# Mutations at the interface of a nanobody and a cupin domain

The target is an (S)-ureidoglycine aminohydrolase cupin domain-containing protein.

Target sequence: MNIQDVVDFSQDTTAPERYRPDPAKVLKGDPEQAVYNHYNSPCGQMSAGVWEGEVGQWLVNYTEHEYCEIVQGVSVLRDADGNAKTLRVGDRFVIPAGFKGTWEVLEPCRKIYVVFEQKA

Starting nanobody: EVQLVESGGRLVRTGGSLRLSCAASGFTSSIGLMGWFRQAPGKEREVVAAIDVGNGRIWHADFVKGRFTISRDNAKNTVYLQMNSLKPEDTAVYYCAALGRLYHRPRYEYWGQGTQVTVSS

Co-folded model of the target and the binder:
Amino acid sequence: MNIQDVVDFSQDTTAPERYRPDPAKVLKGDPEQAVYNHYNSPCGQMSAGVWEGEVGQWLVNYTEHEYCEIVQGVSVLRDADGNAKTLRVGDRFVIPAGFKGTWEVLEPCRKIYVVFEQKA
Amino acid sequence: EVQLVESGGRLVRTGGSLRLSCAASGFTSSIGLMGWFRQAPGKEREVVAAIDVGNGRIWHADFVKGRFTISRDNAKNTVYLQMNSLKPEDTAVYYCAALGRLYHRPRYEYWGQGTQVTVSS
Repeated sequence: MNIQDVVDFSQDTTAPERYRPDPAKVLKGDPEQAVYNHYNSPCGQMSAGVWEGEVGQWLVNYTEHEYCEIVQGVSVLRDADGNAKTLRVGDRFVIPAGFKGTWEVLEPCRKIYVVFEQKA
Repeated sequence: EVQLVESGGRLVRTGGSLRLSCAASGFTSSIGLMGWFRQAPGKEREVVAAIDVGNGRIWHADFVKGRFTISRDNAKNTVYLQMNSLKPEDTAVYYCAALGRLYHRPRYEYWGQGTQVTVSS
């Protein structure tokens, strides 16, 4: 591996994948999302990129660990018991595998992510 | 749903060459990454090579570098593994696999049935 194999998000031309959550999981709004998935490890256990989300709220169930850094907007992550964490620009955190709850976008949100799925 | 079909595995002599093919069908627009894996008897399955469907970026495992080459025919949704300078330790079942574009599913979800490659002395 050489320097040309380094994946620089600012120079990668990955087209976004645009989608909405399963309608059955949407609680508020019409939260269209876009994902610029810049990197997948060859083993398939790790990915990295940029996520964008429009205003809305939907159910989430994480089967993988996800590092997040919020770079735009405001979101709220809630657990199954209703405890909430407001996520703002500059916040850095990991959502561990097994987390269930909701993600709510209050202001159009952009985050940098790294996702890791434990091999079974 | 995506379906993968490998072909091309056979018996070859040490030093020989072989080309494997993997044809993808179904919802192929959802594929982000395709890879070749191999599994020898009694060993864990290991990644051999991978190609990013969107940007064409490739990766090869160090143990095959310079001998194996992954490539893709975009028009046919087909991925190839050109295998040169084959060694007995390359003997394994070779699997084609695909990983979707959505980041919440960072694992190979689609697998072919496998094709046997046997390298004799």

All structures and outcomes here are computed from models of the interface, not measured.

## The CDR3 loop

Next to the starting nanobody, the p.Leu102Gly mutant is predicted to bind better. Neither residue does more than graze the target, but binder Tyr103 and His104 both gain hydrogen bonds to target Glu66. Removing the side chain probably lets these neighbours settle more favourably. This mutant becomes the parent, the design on which further mutations are made.

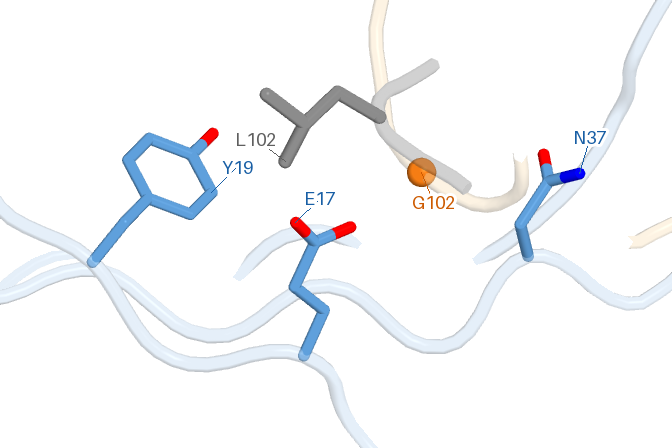
The p.Leu102Gly site, with the old residue in gray, the new in orange, and target Glu17, Tyr19 and Asn37 in blue. Each close-up shows one of several predicted models, with close polar atoms joined by dashes; the text follows the consensus of the predictions, so the two can differ.

For p.Arg107Glu, the computed verdict is strongly destabilizing for binding. Binder Arg107 forms a salt bridge with target Glu117 and a backbone hydrogen bond with target Gly44. The mutant cannot be placed reliably, so its contacts are unknown, although repulsion between the two glutamates is a plausible cause.

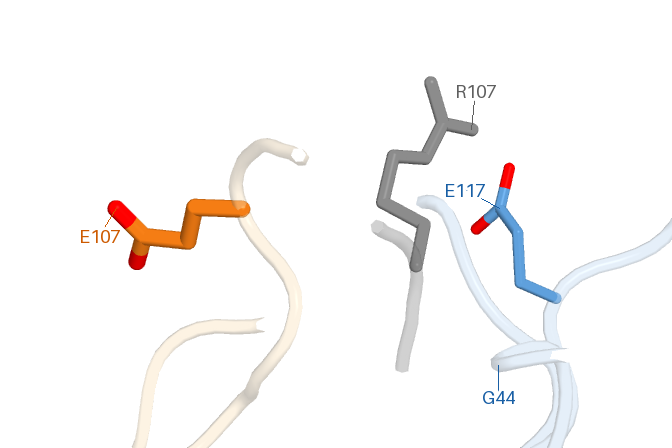
The p.Arg107Glu mutant laid onto the parent's pose, beside target Gly44 and Glu117.

Taken alone, p.His104Arg is expected to tighten binding. The histidine hydrogen-bonds to target Glu64 and Glu66. Arginine keeps the packing against target Tyr62, forms a salt bridge with Glu64 and reaches the backbone of target Asn61. A longer, positively charged side chain appears to suit this acidic patch, and the mutation is carried forward.

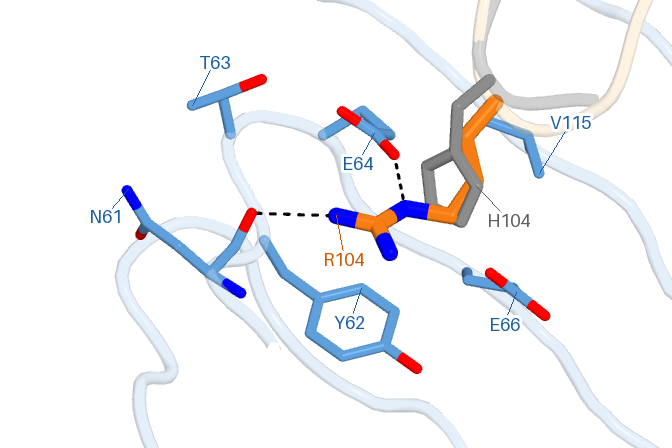
The p.His104Arg site with target Asn61, Tyr62, Glu64 and Glu66.

## The surface around target Asn40

In CDR1, p.Leu33Gln lowers predicted affinity. Leucine only brushes target Asn40, Ser41 and Pro42, whereas glutamine hydrogen-bonds to the Ser41 backbone. Elsewhere, binder Arg107 loses a salt bridge with target Glu64. The new bond may not repay the cost of stripping water from a polar amide.

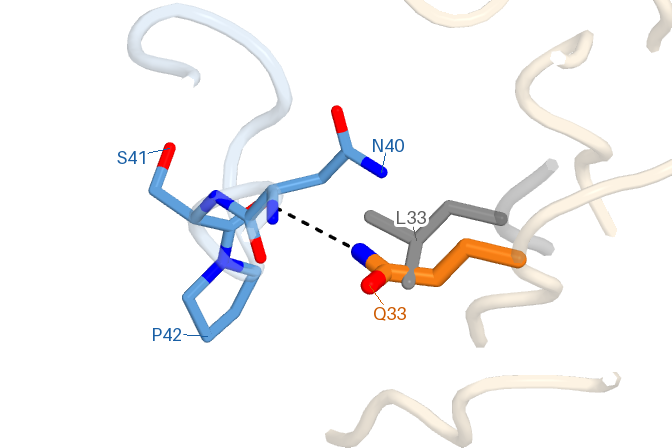
The p.Leu33Gln site with target Asn40, Ser41 and Pro42.

The p.Leu99Ile mutant shows better modelled binding. Packing at this CDR3 position moves from target Gly44 to Asn40, and binder Asn55 gains a hydrogen bond to target Asp12. Because the two side chains are hydrophobic isomers, the benefit probably comes from shape. The parent now carries Ile99 alongside Gly102 and Arg104.

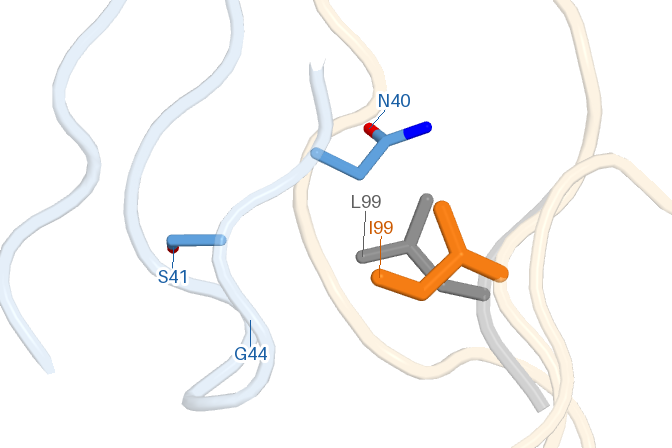
The p.Leu99Ile site with target Asn40, Ser41 and Gly44.

Compared with this parent, p.Pro106Ala is predicted to bind far worse. Proline rests against target Gln45, Met46 and Val115, of which alanine retains only Met46. The ring likely supplies both a packing surface and a restraint on the CDR3 backbone.

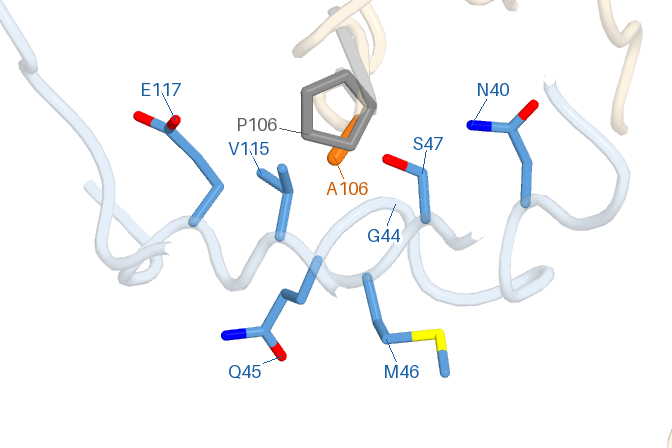
The p.Pro106Ala site with target Gln45, Met46 and Val115.

Repeated on the parent containing Ile99, p.Leu33Gln is computed to be strongly destabilizing for binding. Glutamine again bonds to the backbone of target Ser41, but it now replaces a leucine that sits against target Asn40. Giving up this closer contact may explain the larger penalty.

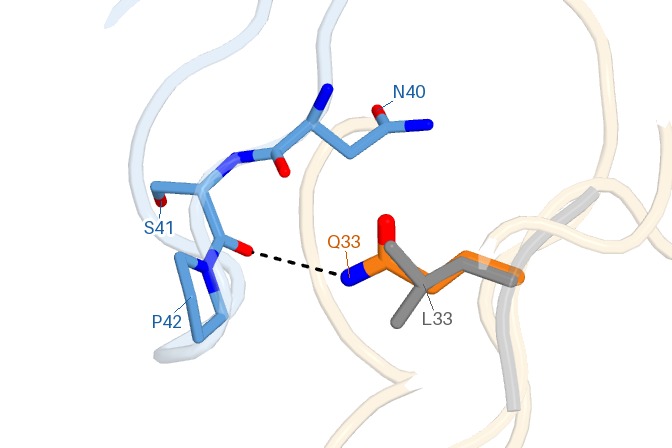
The p.Leu33Gln site in the Ile99 background, with target Asn40, Ser41 and Pro42.

## The base of CDR3 and the loop at target Pro42

By itself, p.Gly100Leu is expected to weaken binding greatly. Neither residue makes a lasting contact with the target, yet binder Tyr103 loses its packing against target Val35 and Trp51, and binder Arg104 approaches the like charge of target Lys111. The added bulk may therefore act indirectly, by reshaping the loop.

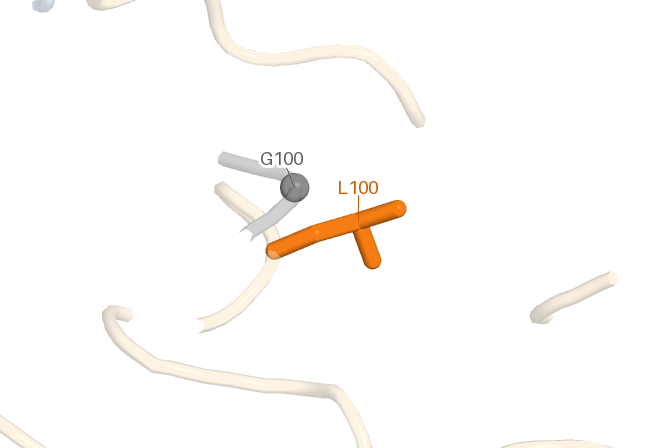
The p.Gly100Leu site, with no target residue near enough to be drawn.

In CDR2, p.Trp59Met sharply reduces predicted affinity. Both side chains lie against target Pro42, so that contact alone does not explain the result. Further away, binder Tyr103 and Arg104 lose hydrogen bonds to target Glu66 and Asn61, respectively. The broad, rigid indole may help orient the nanobody in a way that flexible methionine cannot.

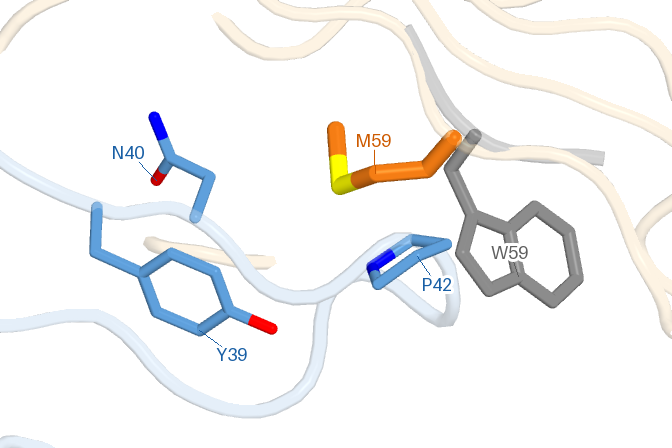
The p.Trp59Met site with target Tyr39, Asn40 and Pro42.

The p.Tyr108Ile mutant shows much poorer modelled binding. Tyrosine lies along target Pro42, Cys43 and Gly44 and hydrogen-bonds to the Pro42 backbone. Isoleucine, which is shorter and has no hydroxyl, keeps no steady hold on the target, and the nanobody shifts position.

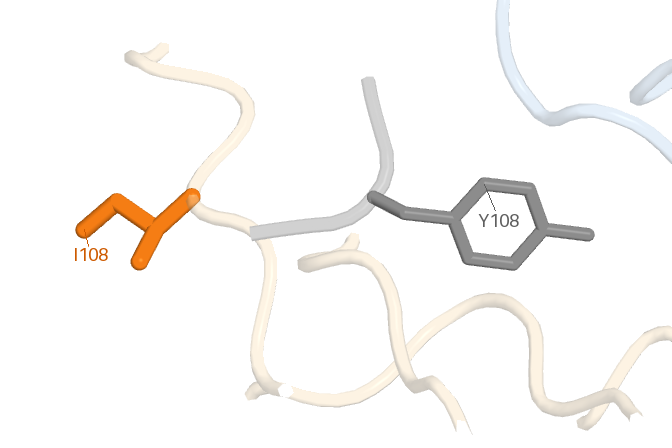
The p.Tyr108Ile site, with the parent laid onto the new pose and no target residue close enough to draw.

Next to the parent, p.Tyr108Met is also predicted to bind far worse. The tyrosine's contacts again disappear and the pose moves, with binder Pro106 losing its packing against target Gln45 and Met46. Together, the two replacements suggest that hydrophobicity is insufficient here, though they do not separate the role of the ring from that of the hydroxyl.

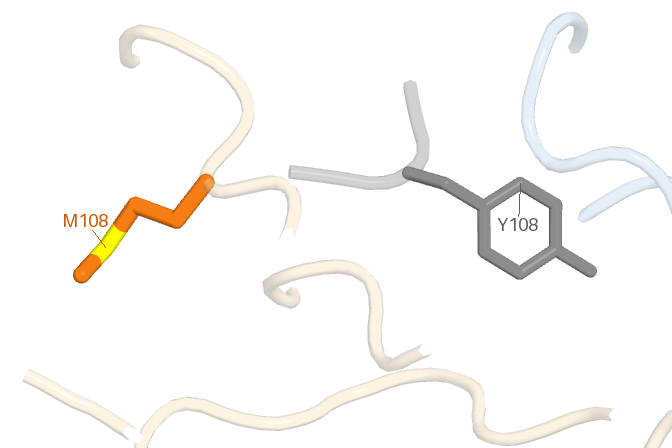
The p.Tyr108Met site, with the parent superposed on the new pose and no target residue within drawing range.

## Contacts made by CDR3 and CDR2

For p.Arg104Tyr, the prediction is a large destabilization of binding. In the current parent, arginine forms salt bridges with both target Glu64 and Glu66. Tyrosine hydrogen-bonds to Glu66 and packs against target Val35, Tyr113 and Val115, while binder Tyr103 loses packing with target Glu66 and Lys111. A second ring seems to compete with its neighbour while forfeiting the complementary charge.

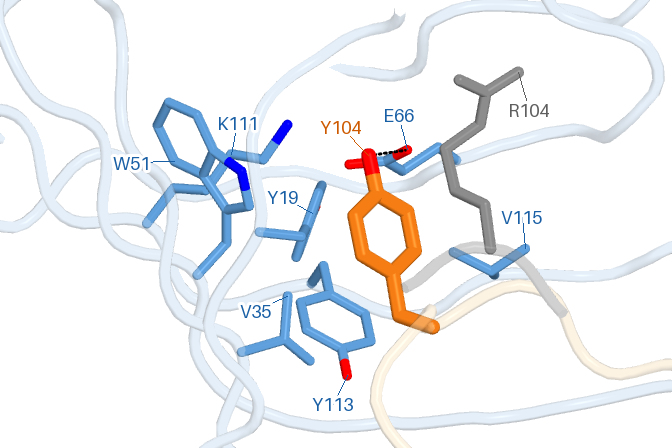
The p.Arg104Tyr site with target Val35, Glu66, Tyr113 and Val115.

On its own, p.Arg57His is expected to loosen binding considerably. Packing against target Val7 gives way to a hydrogen bond with the backbone of target Asp5. Arginine's reach or charge may matter, but this modest exchange does not readily account for so large an effect.

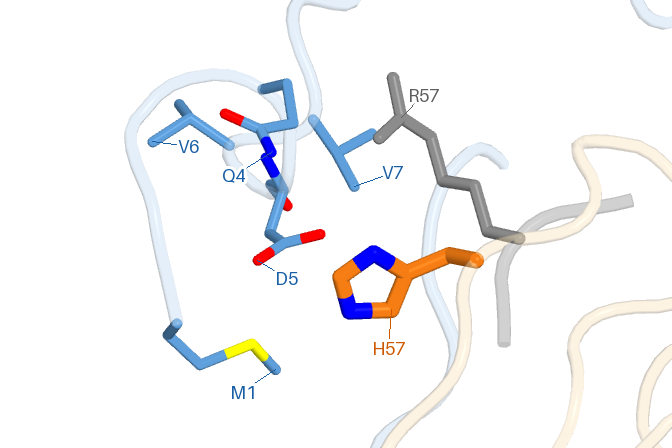
The p.Arg57His site with target Asp5 and Val7.

The effect of p.Pro106Arg is a steep fall in computed affinity. Arginine keeps proline's partners, adds target Ser47 and Glu117, and hydrogen-bonds to target Asn40. However, binder Ile99 loses its contact with Asn40, and binder Asn55 its bond to target Asp12. Since both a smaller and a larger residue fare badly, proline's shape and rigidity probably matter more than additional contacts.

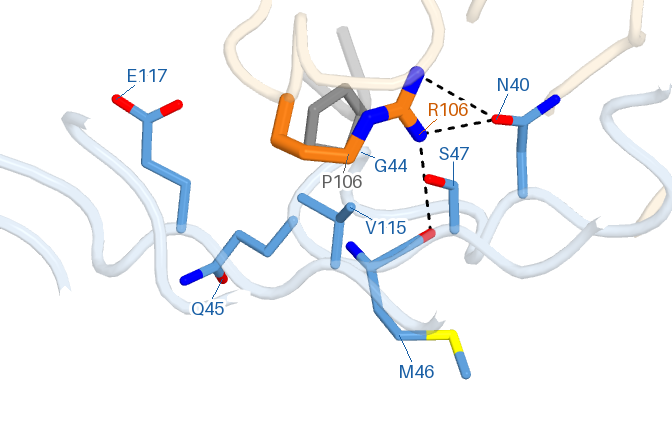
The p.Pro106Arg site with target Asn40, Gln45, Met46, Ser47, Val115 and Glu117.

## The CDR3 segment near target Glu17 and Val35

The p.Arg101Glu mutant shows far poorer predicted binding. Arginine hydrogen-bonds to the backbone of target Ala15 and Pro16, whereas glutamate merely skims target Glu17. A carboxylate cannot donate hydrogen bonds to backbone carbonyls and may also be repelled by Glu17.

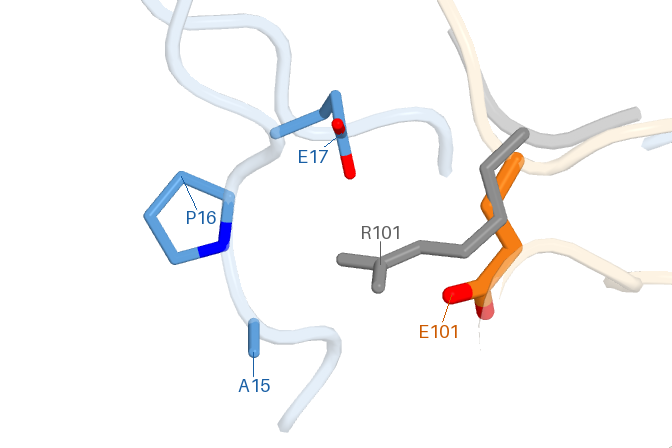
The p.Arg101Glu site with target Ala15, Pro16 and Glu17.

Relative to the parent, p.Gly102Ser is modelled as binding worse. Serine, like glycine, hardly meets the target, but binder Tyr103 loses its hydrogen bond to target Glu66, and binder Arg104 its bond to target Asn61. As with the original leucine, a side chain here appears to hinder the placement of the next residues.

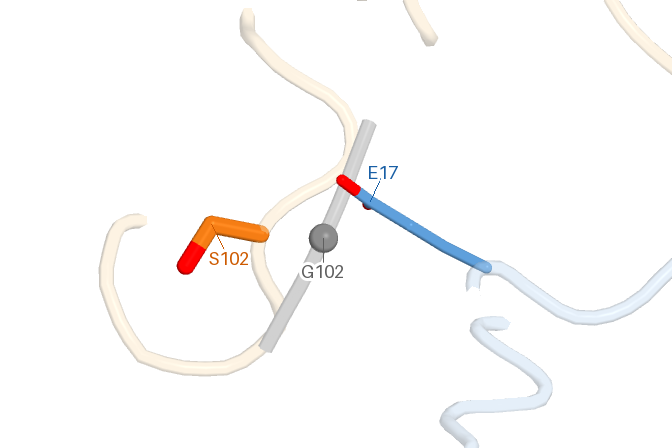
The p.Gly102Ser site with target Glu17.

The computed verdict on p.Tyr103Ala is strongly destabilizing for binding. Tyrosine nestles among target Val35, Trp51 and Tyr113 and hydrogen-bonds to target Glu66 and Lys111. Alanine makes only a backbone hydrogen bond to target Asn37, and the pose changes, which suggests that the tyrosine anchors the loop.

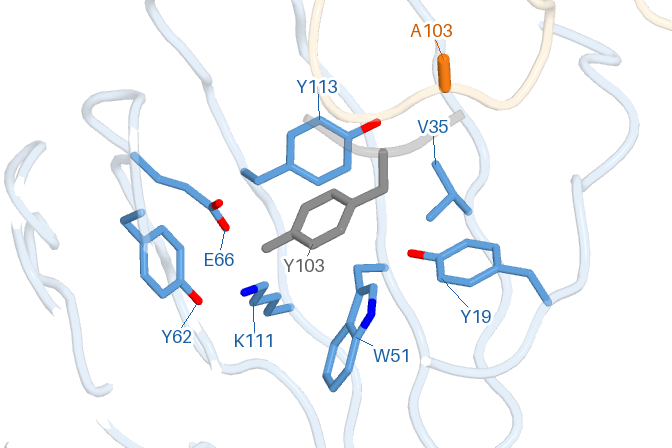
The p.Tyr103Ala site with target Val35, Trp51, Glu66, Lys111 and Tyr113.

## The interface as a whole

The best design combines p.Leu99Ile, p.Leu102Gly and p.His104Arg. It is predicted to bind far better than the starting nanobody, and its interface is modelled with confidence.

Final sequence: EVQLVESGGRLVRTGGSLRLSCAASGFTSSIGLMGWFRQAPGKEREVVAAIDVGNGRIWHADFVKGRFTISRDNAKNTVYLQMNSLKPEDTAVYYCAAIGRGYRRPRYEYWGQGTQVTVSS

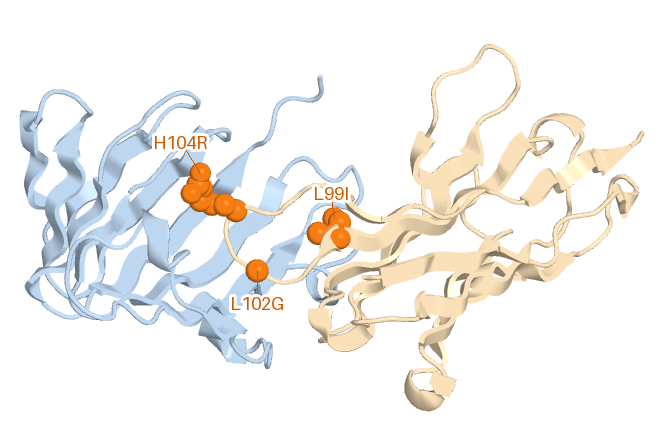
The final complex, with the target in pale blue, the binder in pale orange and the mutated side chains as orange spheres.

The predictions favour an interface carried mainly by CDR3. Binder Tyr103 sets an aromatic ring and a hydroxyl against the target's strands, while binder Tyr108 and the CDR2 residue Trp59 meet target Pro42. Arginine is preferred at binder position 104, facing target Glu64 and Glu66, at 107, facing target Glu117, and at 101 and 57. Aliphatic binder residues Leu33 and Ile99 suit the surface at target Asn40, and binder Gly100, Gly102 and Pro106 appear to maintain the loop's shape.

The predictions disfavour acidic residues at binder positions 101 and 107, side chains in place of the two glycines, and loss of the proline or the aromatic anchors. They also caution against trading established packing or charge pairing for a new hydrogen bond, as at binder positions 33, 57 and 104.